The target is mitochondrial ATP-independent inner membrane protease subunit 1b from Brassicaceae.

Target sequence: MTSPSSSFWNTASREAMKSGMFVAKVYCFLHVTTNYLGFMAYAYGPSMIPTLHPSGNMLLAERISKRYQKPSRGDIVVIRSPENPNKTPIKRVVGVEGDCISFVIDPVKSDESQTIVVPKGHVFVQGDYTHNSRDSRNFGPVPYGLIQGRVLWRVWPFQDFGPLGPTPT

Starting nanobody, numbered sequentially rather than by an antibody scheme: QVQLQESGGGLVQSGGSLRLSCAASRNISSFNIMGWYRQAPGNQRELVASIFRNGVTTYVDSVKGRFTISRDIAENTVYLQMNSLNPEDTAVYYCKGVIPEGGREYAYWGKGTQVTVSS

Here is the predicted structure of the unmutated complex.
């Protein structure tokens, strides 16, 4: 027992170290990817009808544009709600800094519109279902710092897998 | 029923300052957006400045750096501090508020206050 036992423990120790290093590498890769490159977002509710299903969607979002680009009109974004920091609703950018945005005050029945100018460093966001969305019409323009990422694809339901929203040319 | 009452207008020399006040009959934290508009004789009413529920302020380019919109929730009043006034700022200034009530959105206007800037 004495002559092979140290060799056995050295071999087992090396294999445990390799496994631990692999797990650490996978964890570091996932941590960097989710914090720096992209993340998955779950979206439900009526505010983005017909673009998103009210019953639920799993979306792939990216973080790269928030670091290197200003938001574009038509982007679908995950924002941190200014009203409740625990919520991250999904809305469409309808105005960027410097835009003069007009919207009807009461989308059900209103002849009166409201005009605003989007301030520097902010976006004006709305849900695609204008009749049932709590968005910038209610709480105001959203600063860039509250944008968590830009939505690229729907990955669930799988039958509707694909890119979301038009890309303006 | 919401009422908005403007005050603080008057005659001021070019380069002078005025502070306009808009007192609301409802808690101003209930408004989605409040703002100041102005209308010079023969012109359309134009936006000057807005303040949103989340506290974000915005201004048209012609008044940036000179005018400041603010609110005092305790006094239920929205202010427009106007500095470095010039004769082109002469107009009737109106307060506007947009408030949700019963699932609907309503806009209310004040009666306006005259601001005259002499050269």
């Amino acid at each position: 027992m004495t002559s092979p036992s140290s060799s056995f423990w050295n071999t087992a120790s090396r294999e445990a170290m390799k496994s631990g290093m692999f797990v650490a590498k996978v964890y570091c890769f996932l941590h960097v990817t989710t914090n720096y490159l992209g993340f998955m977002a779950y979206a439900y509710g009526p505010s983005m009808i017909p673009t998103l299903h009210p019953s639920g969607n799993m979306l792939l979002a990216e973080r790269i544009s928030k670091r290197y680009q200003k938001p574009s009109r038509g982007d679908i974004v995950v924002i941190r709600s200014p009203e409740n920091p625990n919520k991250t609703p999904i809305k469409r950018v309808v105005g960027v800094e410097g835009d003069c945005i007009s919207f009807v005050i009461d989308p059900v029945k209103s002849d009166e519109s409201q005009t605003i100018v989007v301030p520097k460093g902010h976006v004006f966001v709305q849900g695609d279902y204008t009749h049932n969305s709590r968005d910038s019409r209610n709480f105001g323009p959203v600063p860039y710092g509250l944008i968590q990422g830009r939505v690229l694809w729907r990955v669930w339901p799988f039958q509707d897998f694909g890119p979301l929203g038009p890309t303006p040319t | 029923q919401v009422q908005l009452q403007e005050s603080g207008g008057g005659l001021v020399q070019s380069g002078g300052s005025l502070r306009l006040s808009c007192a609301a009959s409802r808690n101003i934290s209930s408004f989605n957006i409040m703002g100041w508009y102005r209308q010079a004789p023969g012109n359309q009413r134009e936006l000057v400045a807005s303040i949103f529920r989340n506290g974000v302020t915005t201004y048209v380019d012609s008044v940036k750096g000179r005018f400041t919109i603010s609110r005092d929730i305790a006094e239920n009043t929205v202010y427009l501090q106007m500095n470095s006034l010039n004769p082109e700022d002469t107009a009737v200034y109106y307060c506007k508020g947009v408030i949700p009530e019963g699932g609907r959105e309503y806009a209310y206007w004040g009666k306006g206050t005259q601001v005259t800037v002499s050269s």

All structures and binding outcomes here are computed predictions, not assay measurements.

## Design 1

How does Asn32Gln/Lys96Ile compare with the starting nanobody, the first parent? It scores far below it. The parent's CDR1 Asn32 rests against target Asn138, while CDR3 Lys96 forms a salt bridge to target Glu112 and hydrogen bonds to Gln114 and the Ser113 backbone. The variant has no reliable pose. Isoleucine cannot replace lysine's polar interactions, but either substitution could be responsible.

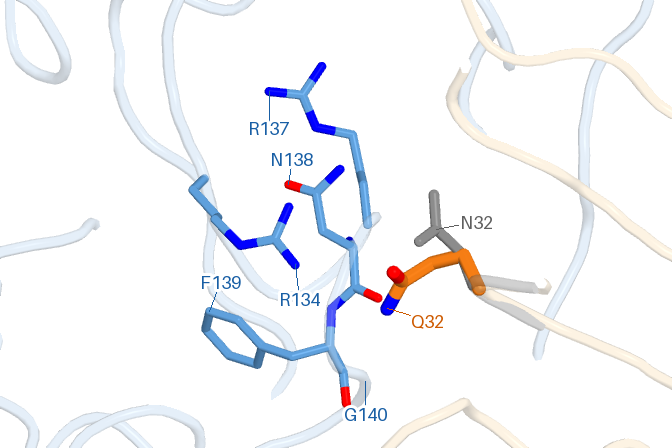
Asn32Gln, overlaid on the parent's pose near target Asn138, with the old side chain gray, the new one orange and target residues blue. In every panel, a dashed line is a polar contact in that particular model; a bond that most other predictions lack is treated as absent in the text.

## Design 2

What does Arg53Glu do in CDR2? Predicted affinity is much lower. The parent's Arg53 lies near target Arg134, so reversing its charge might seem helpful, yet no dependable pose emerges. The contacts do not explain this.

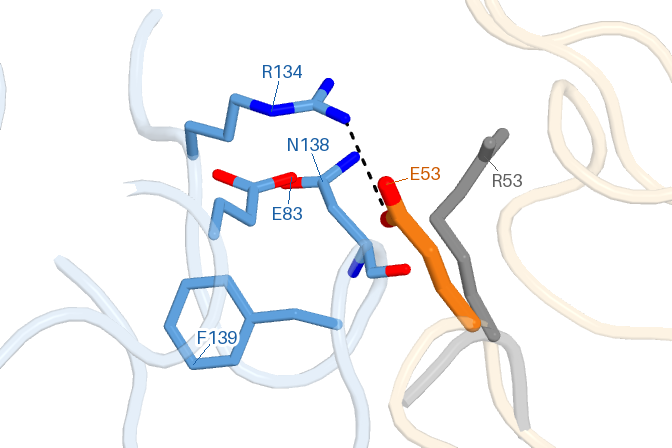
Arg53Glu near target Glu83, Arg134 and Phe139.

## Design 3

How does Phe52Leu fare? It is predicted to bind far more weakly. The parent's CDR2 Phe52 lies against target Ile116, Gly140 and Pro141, whereas the leucine variant cannot be placed with confidence. A broad, flat ring probably covers this nonpolar patch better than a smaller, branched chain.

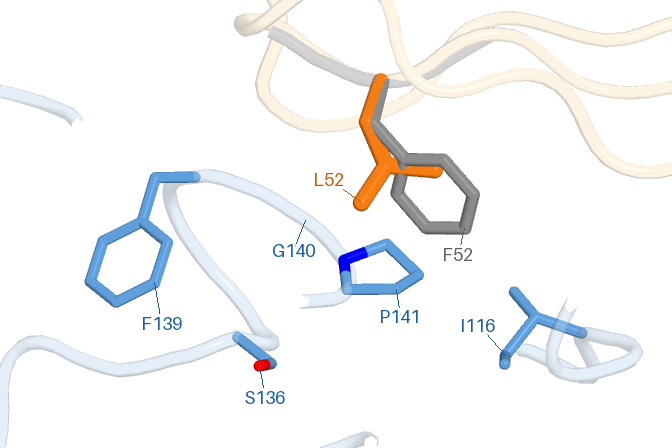
Phe52Leu, overlaid on the parent's pose beside target Ile116, Gly140 and Pro141.

## Design 4

What follows from Tyr106Gly/Ala107Ser in CDR3? The pair is predicted to diminish binding greatly. Both original residues only graze target Ile105, with Ala107 also brushing Glu112, yet the pose becomes uncertain. Such light contacts explain little; the substitutions may instead unsettle the loop's shape.

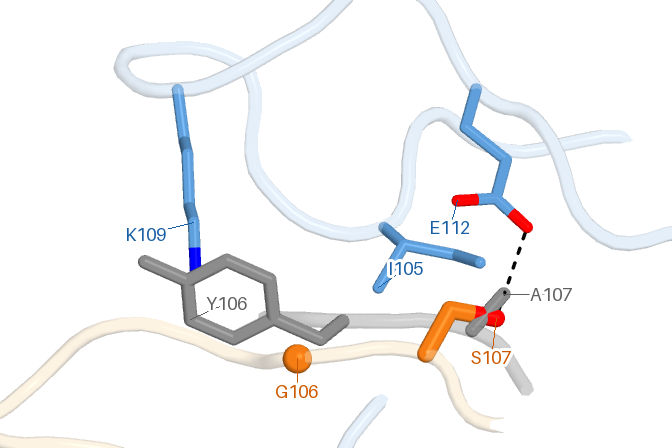
Tyr106Gly/Ala107Ser near target Ile105, Lys109 and Glu112.

## Design 5

Where does Ile33Leu/Val98Tyr stand? It scores far below the parent. Before the change, CDR1 Ile33 contacts target Gln114 and CDR3 Val98 contacts target Ile105; afterward, no trustworthy pose is found. Tyrosine's added bulk is a plausible cause, though this pair cannot isolate it.

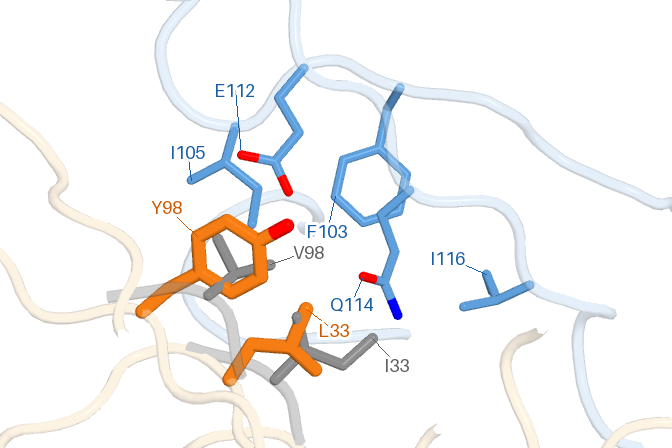
Ile33Leu/Val98Tyr with target Ile105 and Gln114.

## Design 6

What is the effect of Asn32His/Lys96Arg? Predicted affinity is far lower, and the binding geometry is unresolved. Arginine keeps the positive charge that meets target Glu112, while histidine puts a ring where the binder's Asn32 touches target Asn138. Both designs that alter position 32 fare poorly, which casts suspicion on it, but each also alters position 96.

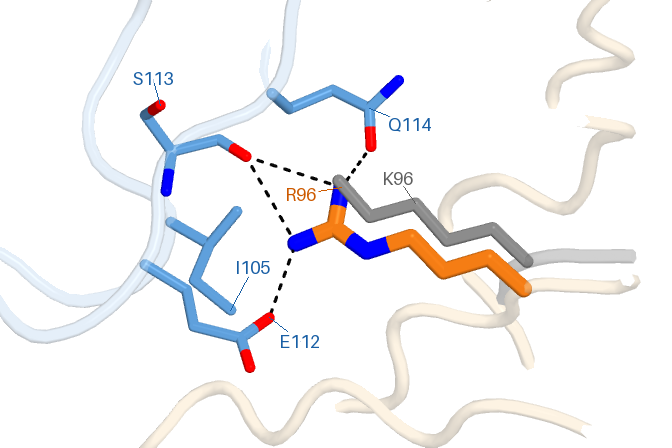
Lys96Arg beside target Glu112, Ser113 and Gln114.

## Design 7

How does CDR2 respond to Arg53Leu/Thr58Val? The design is predicted to bind much more weakly, with no credible pose. Leucine removes the positive charge near target Arg134, and valine lacks the hydroxyl available to the parent's Thr58 for bonding to the target's Val117 backbone. Their effects cannot be separated, but again easing the apparent repulsion brings no predicted gain.

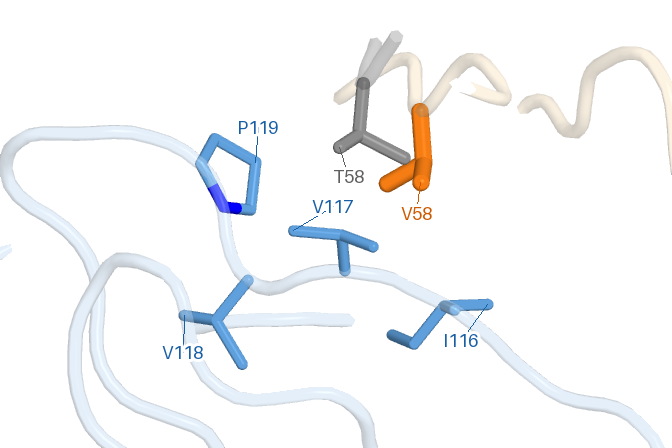
Thr58Val beside target Ile116, Val117 and Pro119.

## Design 8

What happens with Asn54Val in CDR2? It is predicted to diminish binding sharply. The parent's Asn54 nestles against target Phe139 and Gly140 and hydrogen-bonds to the backbones of Phe139 and Pro141. Valine makes no consistent contact, and the pose moves: binder Ile33 and Tyr37 lose target Gln114, and binder Phe52 loses target Pro141. Asparagine's amide and backbone geometry probably help anchor the whole nanobody.

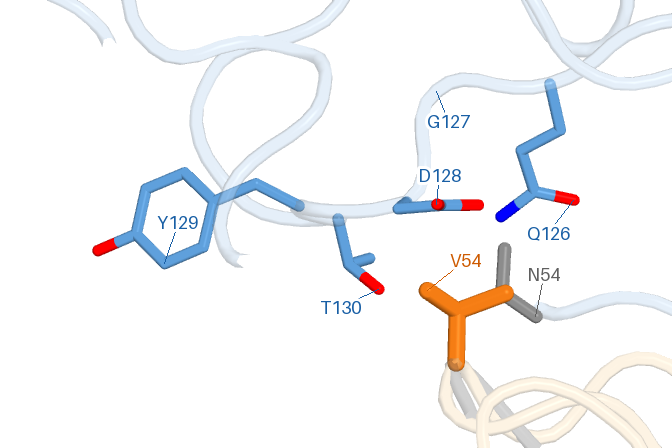
Asn54Val, with the parent overlaid on the new pose, near target Gln126 to Thr130.

## Design 9

What does Glu105Leu bring to CDR3? Predicted affinity is lower. The parent's Glu105 sits against target Ile105 and Asp106 and hydrogen-bonds to Asn138; leucine only skims these and Arg137. Binder Asn32 trades packing against target Asn138 for a bond to its backbone, and binder Val56 gains target Pro119, but binder Asn54 loses its main-chain bond to target Phe139. The site seems to prefer a hydrogen-bonding side chain.

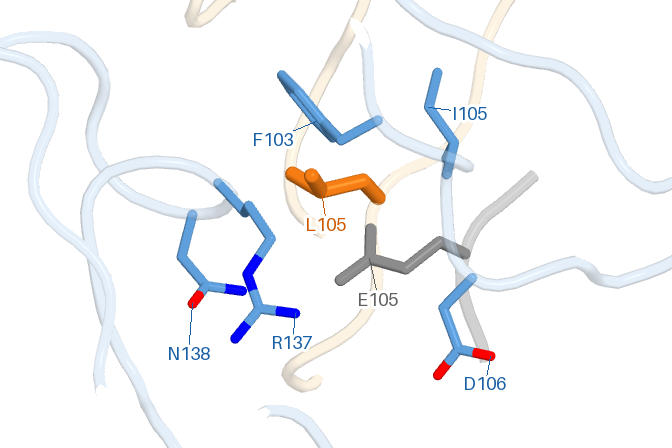
Glu105Leu among target Ile105, Asp106, Arg137 and Asn138.

## Design 10

How does Val98Arg perform? It scores far below the parent. The binder's valine makes a compact hydrophobic contact with target Ile105, while arginine yields no convincing pose. A long, charged side chain probably fits this spot poorly.

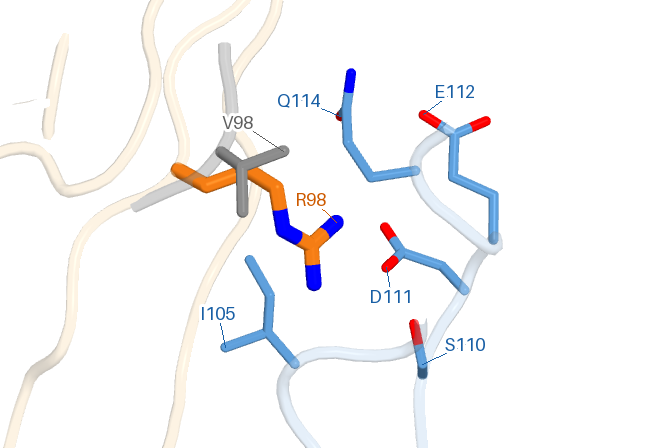
Val98Arg near target Ile105, Asp111 and Glu112.

## Design 11

What comes of Glu105Asn? It is predicted to bind more tightly and becomes the parent. Asparagine preserves glutamate's contacts with target Ile105 and Asp106 but hydrogen-bonds to the Ile105 backbone instead of Asn138. It also removes a negative charge beside target Asp106. Leucine removes that charge too, so the benefit likely depends on the short amide's fit and bonding.

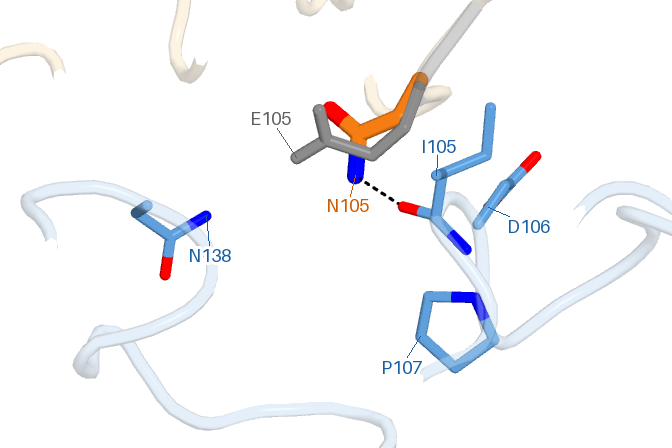
Glu105Asn with target Ile105, Asp106 and Asn138.

## Design 12

How does Ile33Ala compare with this parent? It scores below it. Alanine scarcely reaches target Gln114, against which isoleucine rests. Binder Tyr37 and Lys96 lose their hydrogen bonds to that glutamine, and binder Thr58 loses its bond to target Val117, although binder Arg104 gains contact with target Val108. Bulk at position 33 may hold this target strand in place for its other partners.

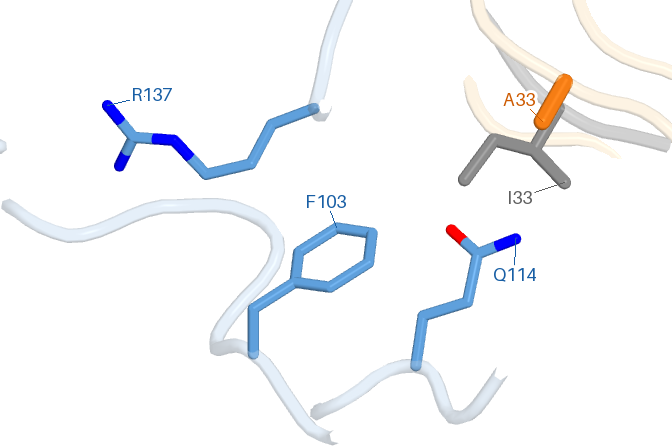
Ile33Ala near target Phe103, Gln114 and Arg137.

## Design 13

What results from Ser50Gly/Lys96Arg? The pair is predicted to boost binding, and this design becomes the parent, retaining Asn105. CDR2 Ser50 only brushes target Gln114 and Ile116, and glycine makes no lasting contact. Arg96 keeps lysine's salt bridge to target Glu112 and hydrogen bond to Gln114, but not the bond to Ser113.

Elsewhere, binder Thr58 exchanges target Pro119 for Ile116, binder Arg104 gains target Val108, and framework Trp109 loses its bond to target Glu112. Neither substitution can take sole credit. Arginine is tolerated here, which points toward Asn32His as the problem in design 6, though the backgrounds differ.

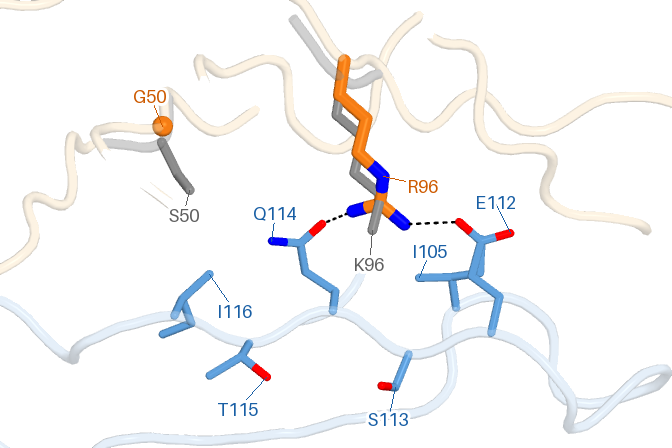
Ser50Gly/Lys96Arg beside target Glu112, Gln114 and Ile116.

## Design 14

What does Phe52Met do? Predicted affinity is far lower. The ring's contacts with target Ile116, Gly140 and Pro141 give way to an uncertain pose. Methionine, like leucine, is hydrophobic, so this patch apparently needs aromatic shape as well.

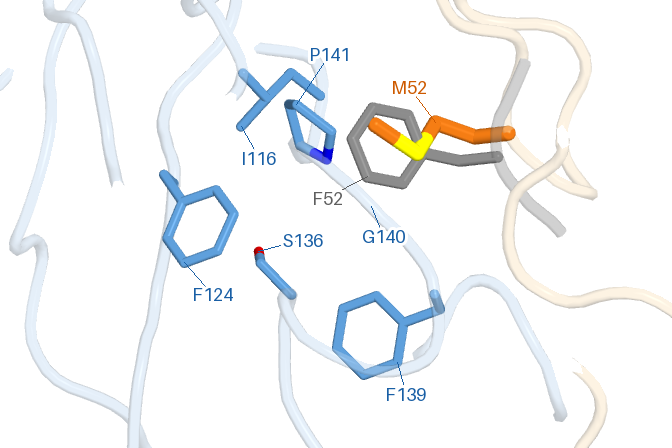
Phe52Met near target Ile116, Gly140 and Pro141.

## Design 15

Where does Ile33Leu/Tyr59Arg land? It scores about level with the parent, which is retained. Leucine contacts target Gln114 as isoleucine does, and arginine at the end of CDR2 grazes target Val117 as tyrosine does. Position 33 seems to accept a similarly sized side chain, while position 59 appears peripheral.

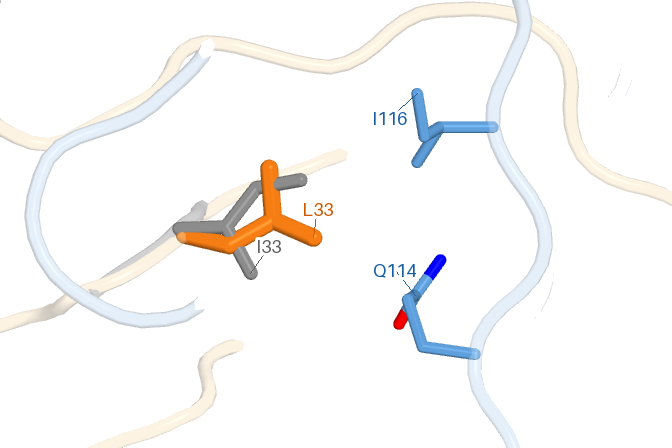
Ile33Leu beside target Gln114 and Ile116.

## Design 16

What is the result of Asn105Gly? It is predicted to bind far more weakly, without a reliable pose. Glycine has no side chain to lie against target Ile105 and Asp106 or bond to the Ile105 backbone. Its flexibility may also loosen CDR3.

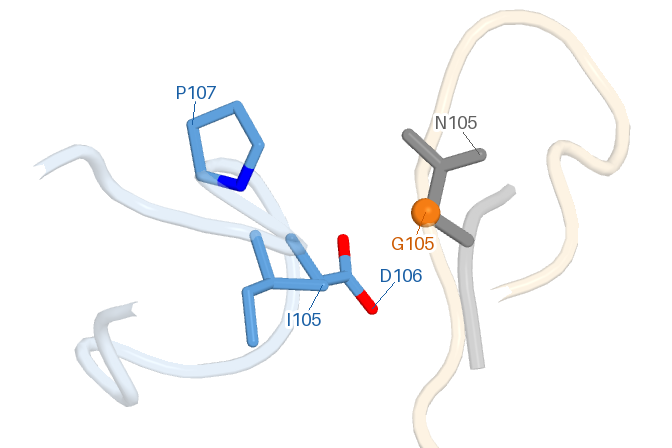
Asn105Gly with target Ile105, Asp106 and Pro107.

## Design 17

How does Val98Tyr fare alone? It scores far below the parent. Replacing the valine that touches target Ile105 again leaves the pose in doubt, so this substitution could account for design 5. Together with the arginine variant, it suggests there is little spare room here.

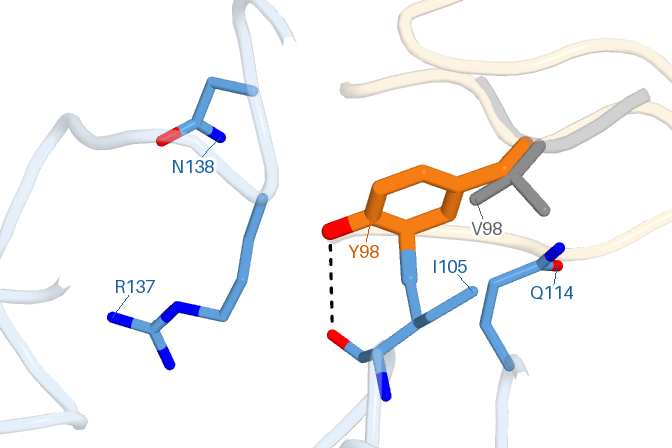
Val98Tyr near target Ile105, Gln114 and Asn138.

## What the target favors

The best overall is design 13, carrying Ser50Gly/Lys96Arg/Glu105Asn. It has a confidently modelled interface and is predicted to bind far more tightly than the starting nanobody.

Final sequence: QVQLQESGGGLVQSGGSLRLSCAASRNISSFNIMGWYRQAPGNQRELVAGIFRNGVTTYVDSVKGRFTISRDIAENTVYLQMNSLNPEDTAVYYCRGVIPEGGRNYAYWGKGTQVTVSS

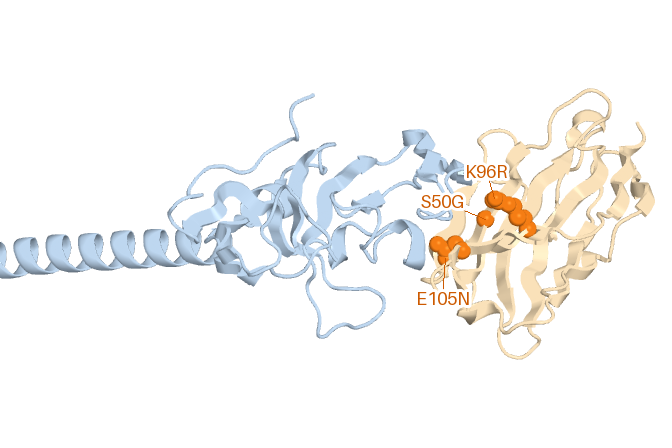
The final complex, with the target pale blue, the binder pale orange and the side chains that differ from the start as orange spheres.

In CDR2, the predictions favor aromatic Phe52 over the target's Ile116, Gly140 and Pro141, with Asn54 bonding to the neighboring target backbone. In CDR3, they favor compact Val98 and neutral, polar Asn105 around target Ile105, plus a positive residue at 96 facing target Glu112 and Gln114. The best design pairs arginine there with Gly50. Binder position 33 suits isoleucine or leucine against target Gln114.

The predictions argue against nonaromatic replacements at binder position 52, valine at 54, large side chains at 98, alanine at 33, and leucine or glycine at 105. Arg53 is best kept despite the like charge nearby. On the weaker evidence of paired substitutions, so are the binder's Asn32, Thr58, Tyr106 and Ala107.